The binder covers a surface of loops, strands and a helix on the dinitrogenase iron-molybdenum cofactor biosynthesis protein from Thermoprotei. Much of this surface is charged or polar, with a few hydrophobic side chains among the rest.

Target sequence: MKVAIPVTNGMVDGPGEGLKVRIYEVDKEVKLLEEYDNPALTAMAARGIYMLRSALDKGVTAFIVAEIGPPGVRFLEGKAKIYLAEGKVEGVLNKLIKGELKETHEPTHGEHHSHGHH

Starting antibody Fv: VH: EVQLVESGGGLVQPGRSLRLSCTASGFTFSDSYMSWVRQAPGKGLEWVAEIYKFRKKLHTEYAESVKGRFTISRDDSKSIVYLQMNSLRTEDTALYYCTRDVLLPTGGGFSYEYGMDVWGKGTTVTVSS VL: DIQMTQSPSSVSASVGDRVTITCRASQSISYKLNWYQQKPGKAPKLLIYAADNLQSGVPSRFSGSGSGTDFTLTISSLQPEDFASYFCQQRFDDAITFGGGTKVEME

Computed backbone of the complex, before any changes:
């Protein structure tokens, strides 16, 4: 299956925050197919959706993300599986191969998250 | 210059506890990935634990042989990594190294991979009756 | 955990010899394989990371190759300072593991 992961410094990140998007082919083994700049980082609004759309357009059927909001869950409904995971990308991919990751259908936070000033 | 200095090793009986310390200098400690690696006398290297921050969260990983008994922690204000070792066993006898783990450039700078680029001299833990 | 099988466990060699050390992973680890050198009484030193990248300050007589499950460290012309133990390390999984080591000693 094709899996997209937002990545920062080798770590699984959020769709709107990851510096890169990595696309992997995963079955018995893991193969990196592509790595590209996350389009979410230059988006004015709906940042995480830009990442998710970019990967769907490349034929992915699953996402591994450290967090996901309600708009992301709704956007991916019926289009791709969502796995929640934190940590190093390669370790998380190994857990996916072993069947140790669980598919989620629930967001990790509410829709009013991240509007603070910093 | 980058330095790591371990301390707190000693001779203890099985079932007892020790706390190791690793004092770091010469680099930005708060963003660093740190590990403990041990080496039993005349044996190879065994990774024990690592600690790092990502998105202001602490992440820890442990070797299966020490899970539930050892706890890695850090004090960024003092640039110190700790290893709390509880319920010590004779097989925990080793020289304990503190290491810094960094992302190193590959492919002409297009990607990065981890490597333990700085090691301390180690501190000896002996668990014996 | 990913098991790393390193061979040989020791090798006797002379200055000028070509020395080859192998490391095999229990599953594919892509290019996530490092090599360390350890001289007696000293801490390990990073030689090679990500299969074939030389760490800064490492002589060009050291080279690494391989991907997937099979990896090789080569010393093209052994020097007196290269008599040491060598360890491979996988970085694919969260549980970091080392090979059992190869001692390179004077014939």
């Amino acid at each position: 299956m094709k899996v997209a992961i937002p990545v920062t410094n080798g770590m699984v990140d959020g769709p709107g925050e990851g510096l890169k998007v990595r696309i992997y082919e995963v079955d018995k083994e893991v193969k990196l197919l592509e790595e590209y700049d996350n389009p979410a980082l230059t988006a004015m609004a709906a940042r995480g959706i830009y990442m998710l759309r970019s990967a769907l357009d490349k034929g992915v059927t699953a996402f591994i993300v450290a967090e996901i909001g309600p708009p992301g869950v709704r956007f991916l409904e019926g289009k791709a599986k969502i796995y929640l995971a934190e940590g190093k990308v390669e370790g998380v991919l190994n857990k996916l191969i072993k069947g140790e990751l669980k598919e989620t259908h629930e967001p990790t936070h509410g829709e009013h998250h991240s509007h603070g000033h910093h | 210059e980058v330095q790591l200095v371990e301390s707190g090793g000693g001779l203890v009986q099985p079932g007892r506890s020790l706390r190791l310390s690793c004092t770091a200098s010469g680099f930005t400690f708060s963003d660093s990935y740190m590990s403990w690696v041990r080496q039993a006398p005349g044996k190879g290297l065994e990774w024990v634990a690592e600690i790092y921050k990502f998105r202001k969260k602490l992440h820890t990983e442990y070797a299966e042989s020490v899970k539930g008994r050892f706890t890695i922690s850090r004090d960024d204000s003092k640039s110190i990594v700790y290893l709390q070792m509880n319920s010590l066993r004779t097989e925990d006898t080793a020289l304990y190294y503190c290491t810094r783990d960094v992302l190193l450039p590959t492919g002409g700078g297009f990607s990065y991979e981890y490597g333990m680029d700085v090691w301390g001299k180690g501190t000896t833990v002996t668990v014996s009756s | 955990d990913i098991q790393m099988t390193q061979s040989p466990s020791s090798v006797s060699a002379s200055v000028g010899d070509r020395v080859t050390i192998t490391c095999r992973a229990s599953q594919s680890i892509s290019y996530k394989l490092n090599w360390y050198q350890q001289k007696p009484g000293k801490a390990p030193k990073l030689l090679i990371y990500a299969a074939d990248n030389l760490q800064s300050g490492v002589p060009s007589r050291f080279s690494g190759s391989g991907s997937g499950t099979d990896f090789t460290l080569t010393i093209s012309s052994l020097q007196p300072e290269d008599f040491a133990s060598y360890f491979c390390q996988q970085r694919f999984d969260d549980a970091i593991t080392f090979g059992g080591g190869t001692k390179v000693e004077m014939e």

Numbering runs sequentially along each chain, with no antibody scheme. Binder residues are marked heavy or light, and all others belong to the target. At the start, the heavy chain covers the loop from T8 to E17 and reaches E86 and K88, while the light chain meets E29 and the helix carrying E90, G91, N94 and K95. Every structure, gain, loss and tie here is computed, not measured.

## Trial 1: heavy 54 and 101

The binder with F to S at heavy position 54 and D to E at heavy position 101 is predicted to underperform the parent sequence, the best design so far. Heavy F54 rests against T8, M11 and D13, while heavy D101 only grazes K88. The variant has no reliable pose. Losing the aromatic surface is a plausible cause, though the two mutations are not separated.

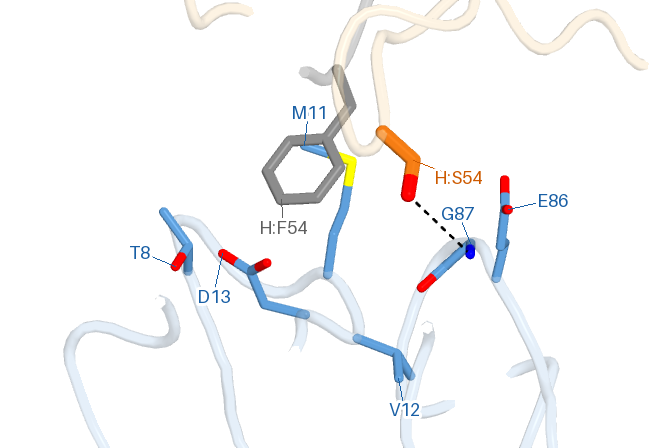
F to S at heavy position 54 near T8, M11 and D13, with the old side chain gray, the new one orange and target residues blue. In every panel, a dashed line is a polar contact in that particular model; the discussion ignores those that don't recur across predictions.

## Trial 2: heavy 55, light 32

Against the target, the variant with R to N at heavy position 55 and K to R at light position 32 is predicted to perform worse than the parent sequence. Heavy R55 forms a salt bridge with D13 and a hydrogen bond to the E17 backbone, and light K32 pairs with E90. The new contacts are uncertain, but a short, neutral asparagine cannot keep the D13 salt bridge.

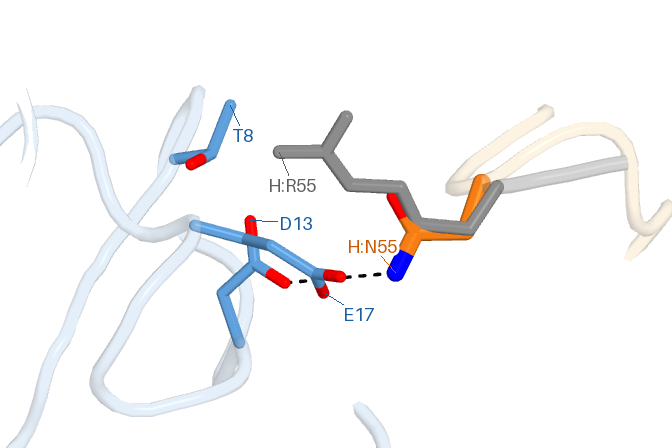
R to N at heavy position 55, with T8, D13 and E17.

## Trial 3: light 27 and 93

Here is the call for Q to T at light position 27 and D to E at light position 93: predicted binding is down. Both original residues hydrogen-bond to N94. The variant cannot be placed with confidence. Shortening one side chain and lengthening the other may spoil the geometry those bonds need.

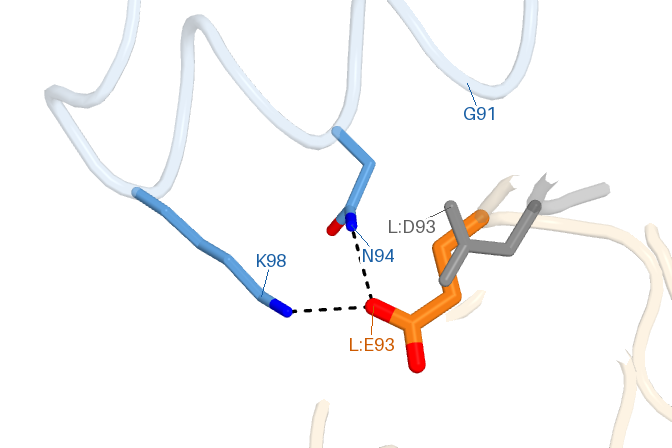
D to E at light position 93, with G91, N94 and K98.

## Trial 4: heavy 103, light 95

The binder with L to R at heavy position 103 and A to S at light position 95 is expected to underperform the parent sequence. Heavy L103 lies against N9, whereas light A95 has no lasting contact. No dependable pose emerges. Arginine may fit poorly where a compact, uncharged side chain meets the loop.

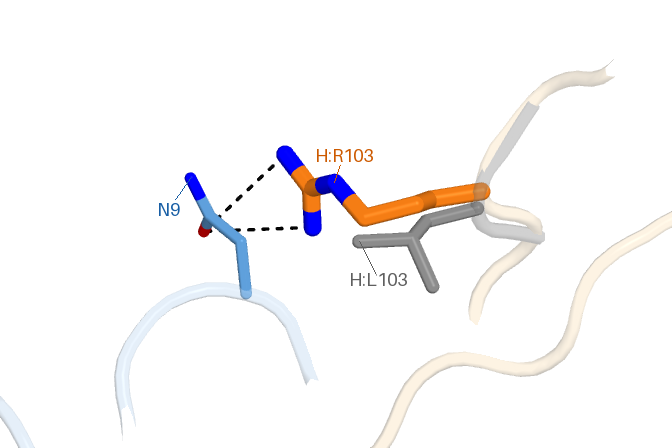
L to R at heavy position 103, beside N9.

## Trial 5: heavy 103, light 94

Against the target, the variant with L to R at heavy position 103 and D to I at light position 94 performs worse than the parent sequence in the prediction. Its placement is unresolved. Light D94 forms a salt bridge with K95, which isoleucine cannot do. The repeated arginine, replacing the leucine against N9, is also a suspect.

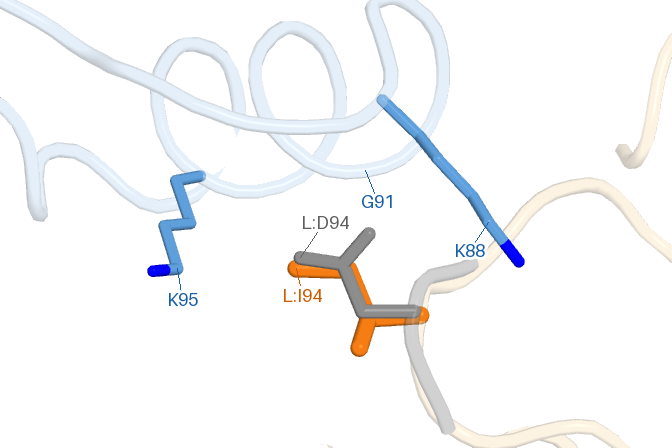
D to I at light position 94, with K88, G91 and K95.

## Trial 6: heavy 33, light 32

Here is the call for Y to F at heavy position 33 and K to S at light position 32: predicted binding is sharply up. Heavy Y33 only brushes N9, M11 and K88, but phenylalanine, lacking the hydroxyl, settles against the hydrophobic M11. Light S32 gives up the lysine's packing and salt bridge with E90, and heavy Y114 stops resting on K88.

Better nonpolar contact may explain the gain. It may also help to shed a flexible lysine, since an exposed salt bridge does not always repay the cost of displacing water. Both mutations enter the parent sequence.

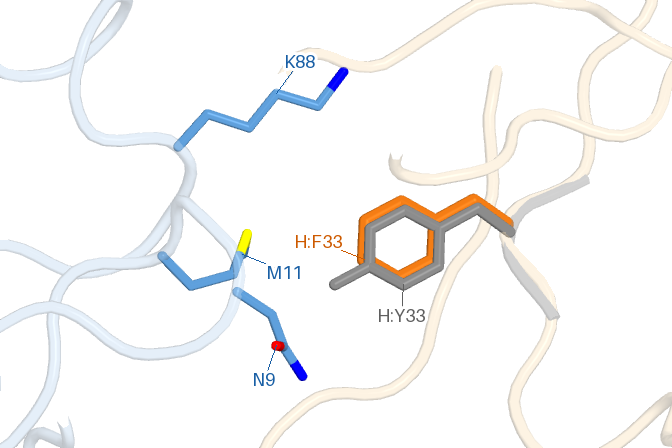
Y to F at heavy position 33, with N9, M11 and K88.

## Trial 7: heavy 114, light 32

The binder with Y to W at heavy position 114 and S to K at light position 32 is predicted to fall far short of the new parent sequence. Heavy W114 trades the tyrosine's hydrogen bond to the N9 backbone for contact with K88 and a hydrogen bond to E90. Light K32 regains its E90 salt bridge.

Meanwhile, light F92 loses its E90 contact and its backbone hydrogen bond with G91, and heavy R55 lets go of E17. Crowding around E90 may be displacing interactions worth more than the new ones.

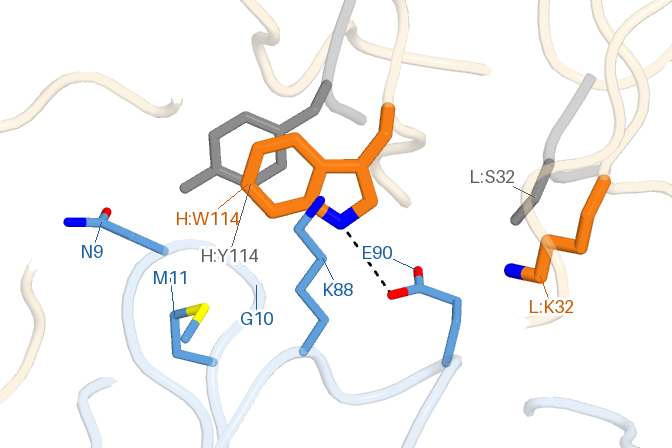
Y to W at heavy position 114 and S to K at light position 32, with N9, K88 and E90.

## Trial 8: heavy 56, light 96

Against the target, the variant with K to N at heavy position 56 and I to Y at light position 96 is computed to perform far worse than the parent sequence. Heavy position 56 has no stable contact either way. Light I96 skims K88, and tyrosine hydrogen-bonds to it, but light D93 loses its bond to N94. The larger ring may disturb light CDR3.

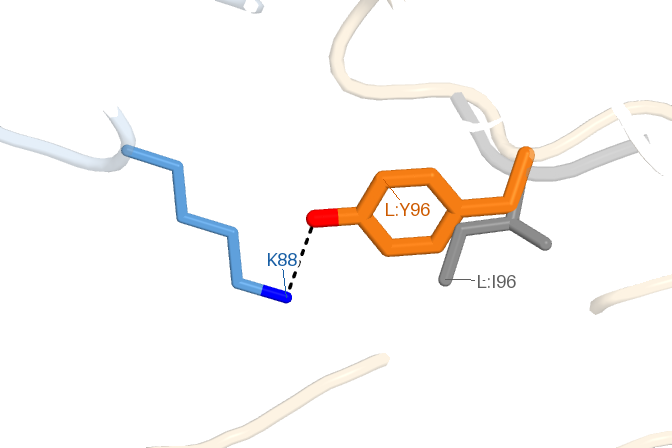
I to Y at light position 96, beside K88.

## Trial 9: light 92 and 94

Here is the call for F to Y at light position 92 and D to I at light position 94: predicted binding is steeply down. Light F92 sits against V30, E90 and N94, its backbone bonded to that of G91. The variant yields no trustworthy pose. An added hydroxyl may be hard to accommodate there, and isoleucine again removes the charge that pairs with K95.

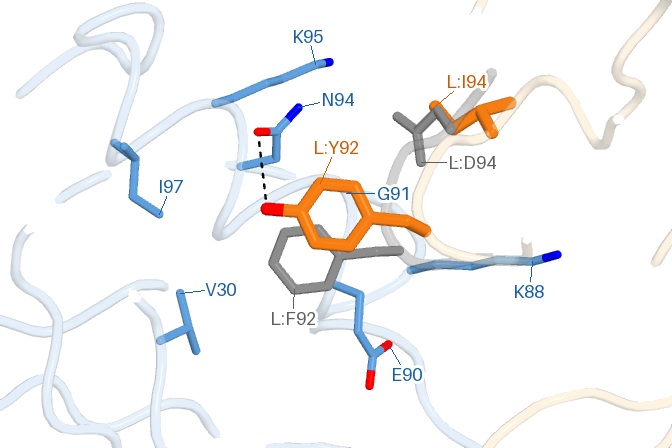
F to Y at light position 92 and D to I at light position 94, with V30, E90, N94 and K95.

## Trial 10: heavy 59, light 92

The binder with H to A at heavy position 59 and F to N at light position 92 is predicted to underperform the parent sequence by a wide margin. Heavy H59 makes only glancing contact with E86 and G87. The new arrangement is uncertain, but losing the light F92 ring, which spans V30 and the helix, seems the likelier cause.

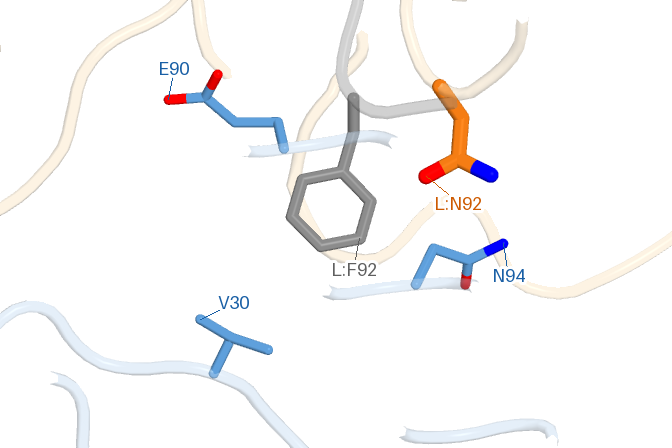
F to N at light position 92, with V30, E90 and N94.

## Trial 11: heavy 54 and 111

Against the target, the variant with F to H at heavy position 54 and S to V at heavy position 111 is expected to perform worse than the parent sequence. Histidine keeps M11 and hydrogen-bonds to the V12 backbone, but no longer covers T8 and D13. Valine exchanges the serine's hydrogen bond to E35 for contact with L32. Either trade could be responsible. Heavy R55 also leaves E17, touching A66 and pairing with E67.

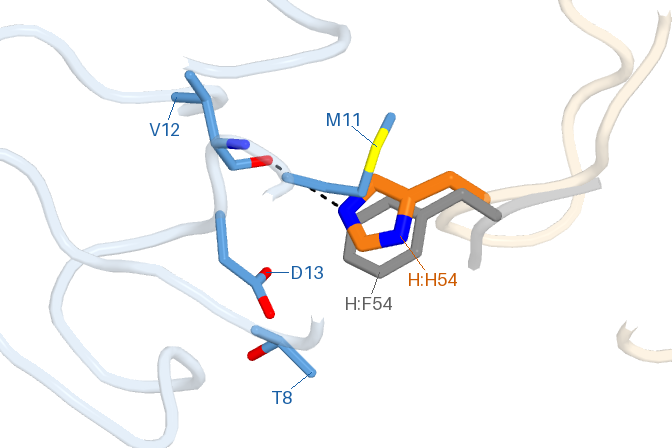
F to H at heavy position 54, with T8, M11, V12 and D13.

## Trial 12: heavy 109, light 96

Here is the call for G to M at heavy position 109 and I to W at light position 96: modelled binding is far down. Heavy G109 grazes L32, and methionine adds only faint contact with L33 and E35. Light W96 presses on K88, and heavy D101 and heavy Y114 engage that lysine too. Yet light D93 loses N94, as in trial 8, suggesting that a bulky ring at light position 96 is disruptive. Losing glycine's flexibility may also matter.

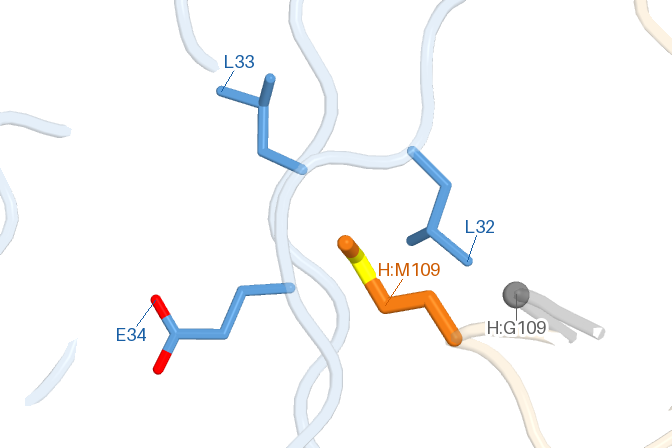
G to M at heavy position 109, with L32, L33 and E34.

## Trial 13: heavy 54, light 96

The binder with F to W at heavy position 54 and I to L at light position 96 roughly matches the parent sequence in predicted binding. Tryptophan still covers T8, M11 and D13, and adds a hydrogen bond to the V12 backbone. Leucine gives up a marginal K88 contact. Preserved aromatic packing may explain the tie. Heavy R55 shifts as in trial 11, so that shift need not mean a loss. Neither mutation is kept.

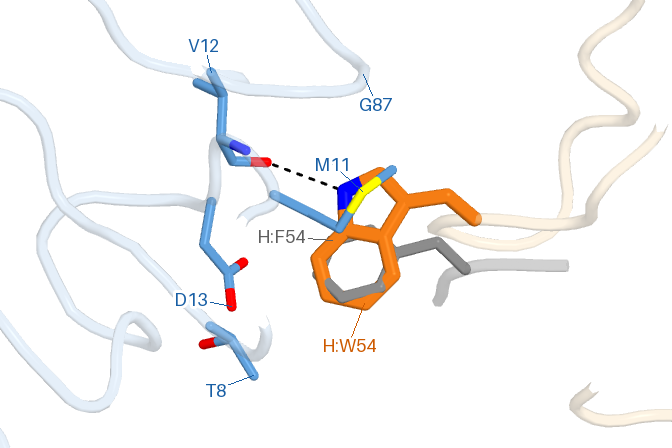
F to W at heavy position 54, with T8, M11, V12 and D13.

## Trial 14: heavy 110, light 94

Against the target, the variant with F to Y at heavy position 110 and D to P at light position 94 is predicted to perform far worse than the parent sequence. Heavy F110 leans on L32, which tyrosine scarcely reaches, and heavy R55 again moves toward A66 and E67. Proline contacts G91 but forfeits the K95 salt bridge. That loss fits trials 5 and 9, although proline's rigid backbone may add a cost.

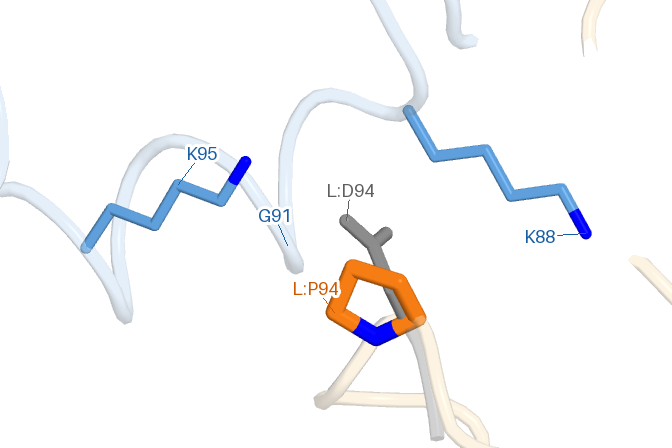
D to P at light position 94, with K88, G91 and K95.

## Trial 15: heavy 110 and 112

Here is the call for F to R at heavy position 110 and Y to E at heavy position 112: predicted binding is up. Arginine surrenders most of the L32 contact. Where heavy Y112 hardly reaches R22, glutamate forms a salt bridge with it, despite lying near the similarly charged E35. Heavy E113 also loses its close approach to E90. The new charge pair and the eased repulsion plausibly outweigh the lost packing. Both mutations enter the parent sequence.

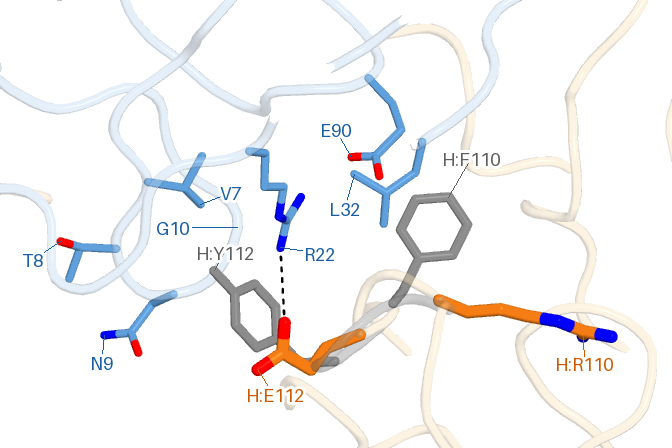
Y to E at heavy position 112 and F to R at heavy position 110, with N9, R22, L32 and E90.

## The resulting design

The best design comes from trial 15 and is predicted to bind far better than the start, with a confidently modelled interface. It carries Y to F at heavy position 33, F to R at heavy position 110, Y to E at heavy position 112 and K to S at light position 32.

Final sequence: VH: EVQLVESGGGLVQPGRSLRLSCTASGFTFSDSFMSWVRQAPGKGLEWVAEIYKFRKKLHTEYAESVKGRFTISRDDSKSIVYLQMNSLRTEDTALYYCTRDVLLPTGGGRSEEYGMDVWGKGTTVTVSS VL: DIQMTQSPSSVSASVGDRVTITCRASQSISYSLNWYQQKPGKAPKLLIYAADNLQSGVPSRFSGSGSGTDFTLTISSLQPEDFASYFCQQRFDDAITFGGGTKVEME

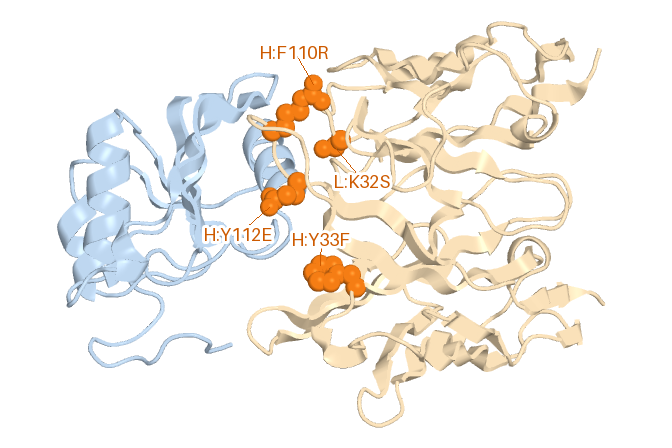
The whole final complex, with the target pale blue, the binder pale orange and side chains that differ from the start as orange spheres.

## What this target wants

Because the mutations come in pairs, preferences at single positions are inferences. Around N9 and M11, the predictions favor aromatic and nonpolar cover from heavy F33, heavy Y52, heavy L103 and a large ring, F or W, at heavy position 54. Heavy Y114 joins this cover and bonds to the N9 backbone. On the helix, they favor phenylalanine at light position 92, hydrogen bonds from light Q27 and light D93 to N94, and acidic light D94 opposite K95. A small serine at light position 32 suits the space beside E90.

Complementary charges complete the interface: heavy R55 with D13, heavy K57 with E86, heavy E50 with K88, and heavy E112 with R22. Next to that last pair, heavy S111 hydrogen-bonds to R22 and Y24.

The predictions argue against smaller polar residues at heavy position 54, polar replacements at light position 92, arginine at heavy position 103, loss of the acid at light position 94 and bulky rings at light position 96. They favor preserving the light chain's hydrogen bonds to G91 and N94 over adding contacts around K88 and E90.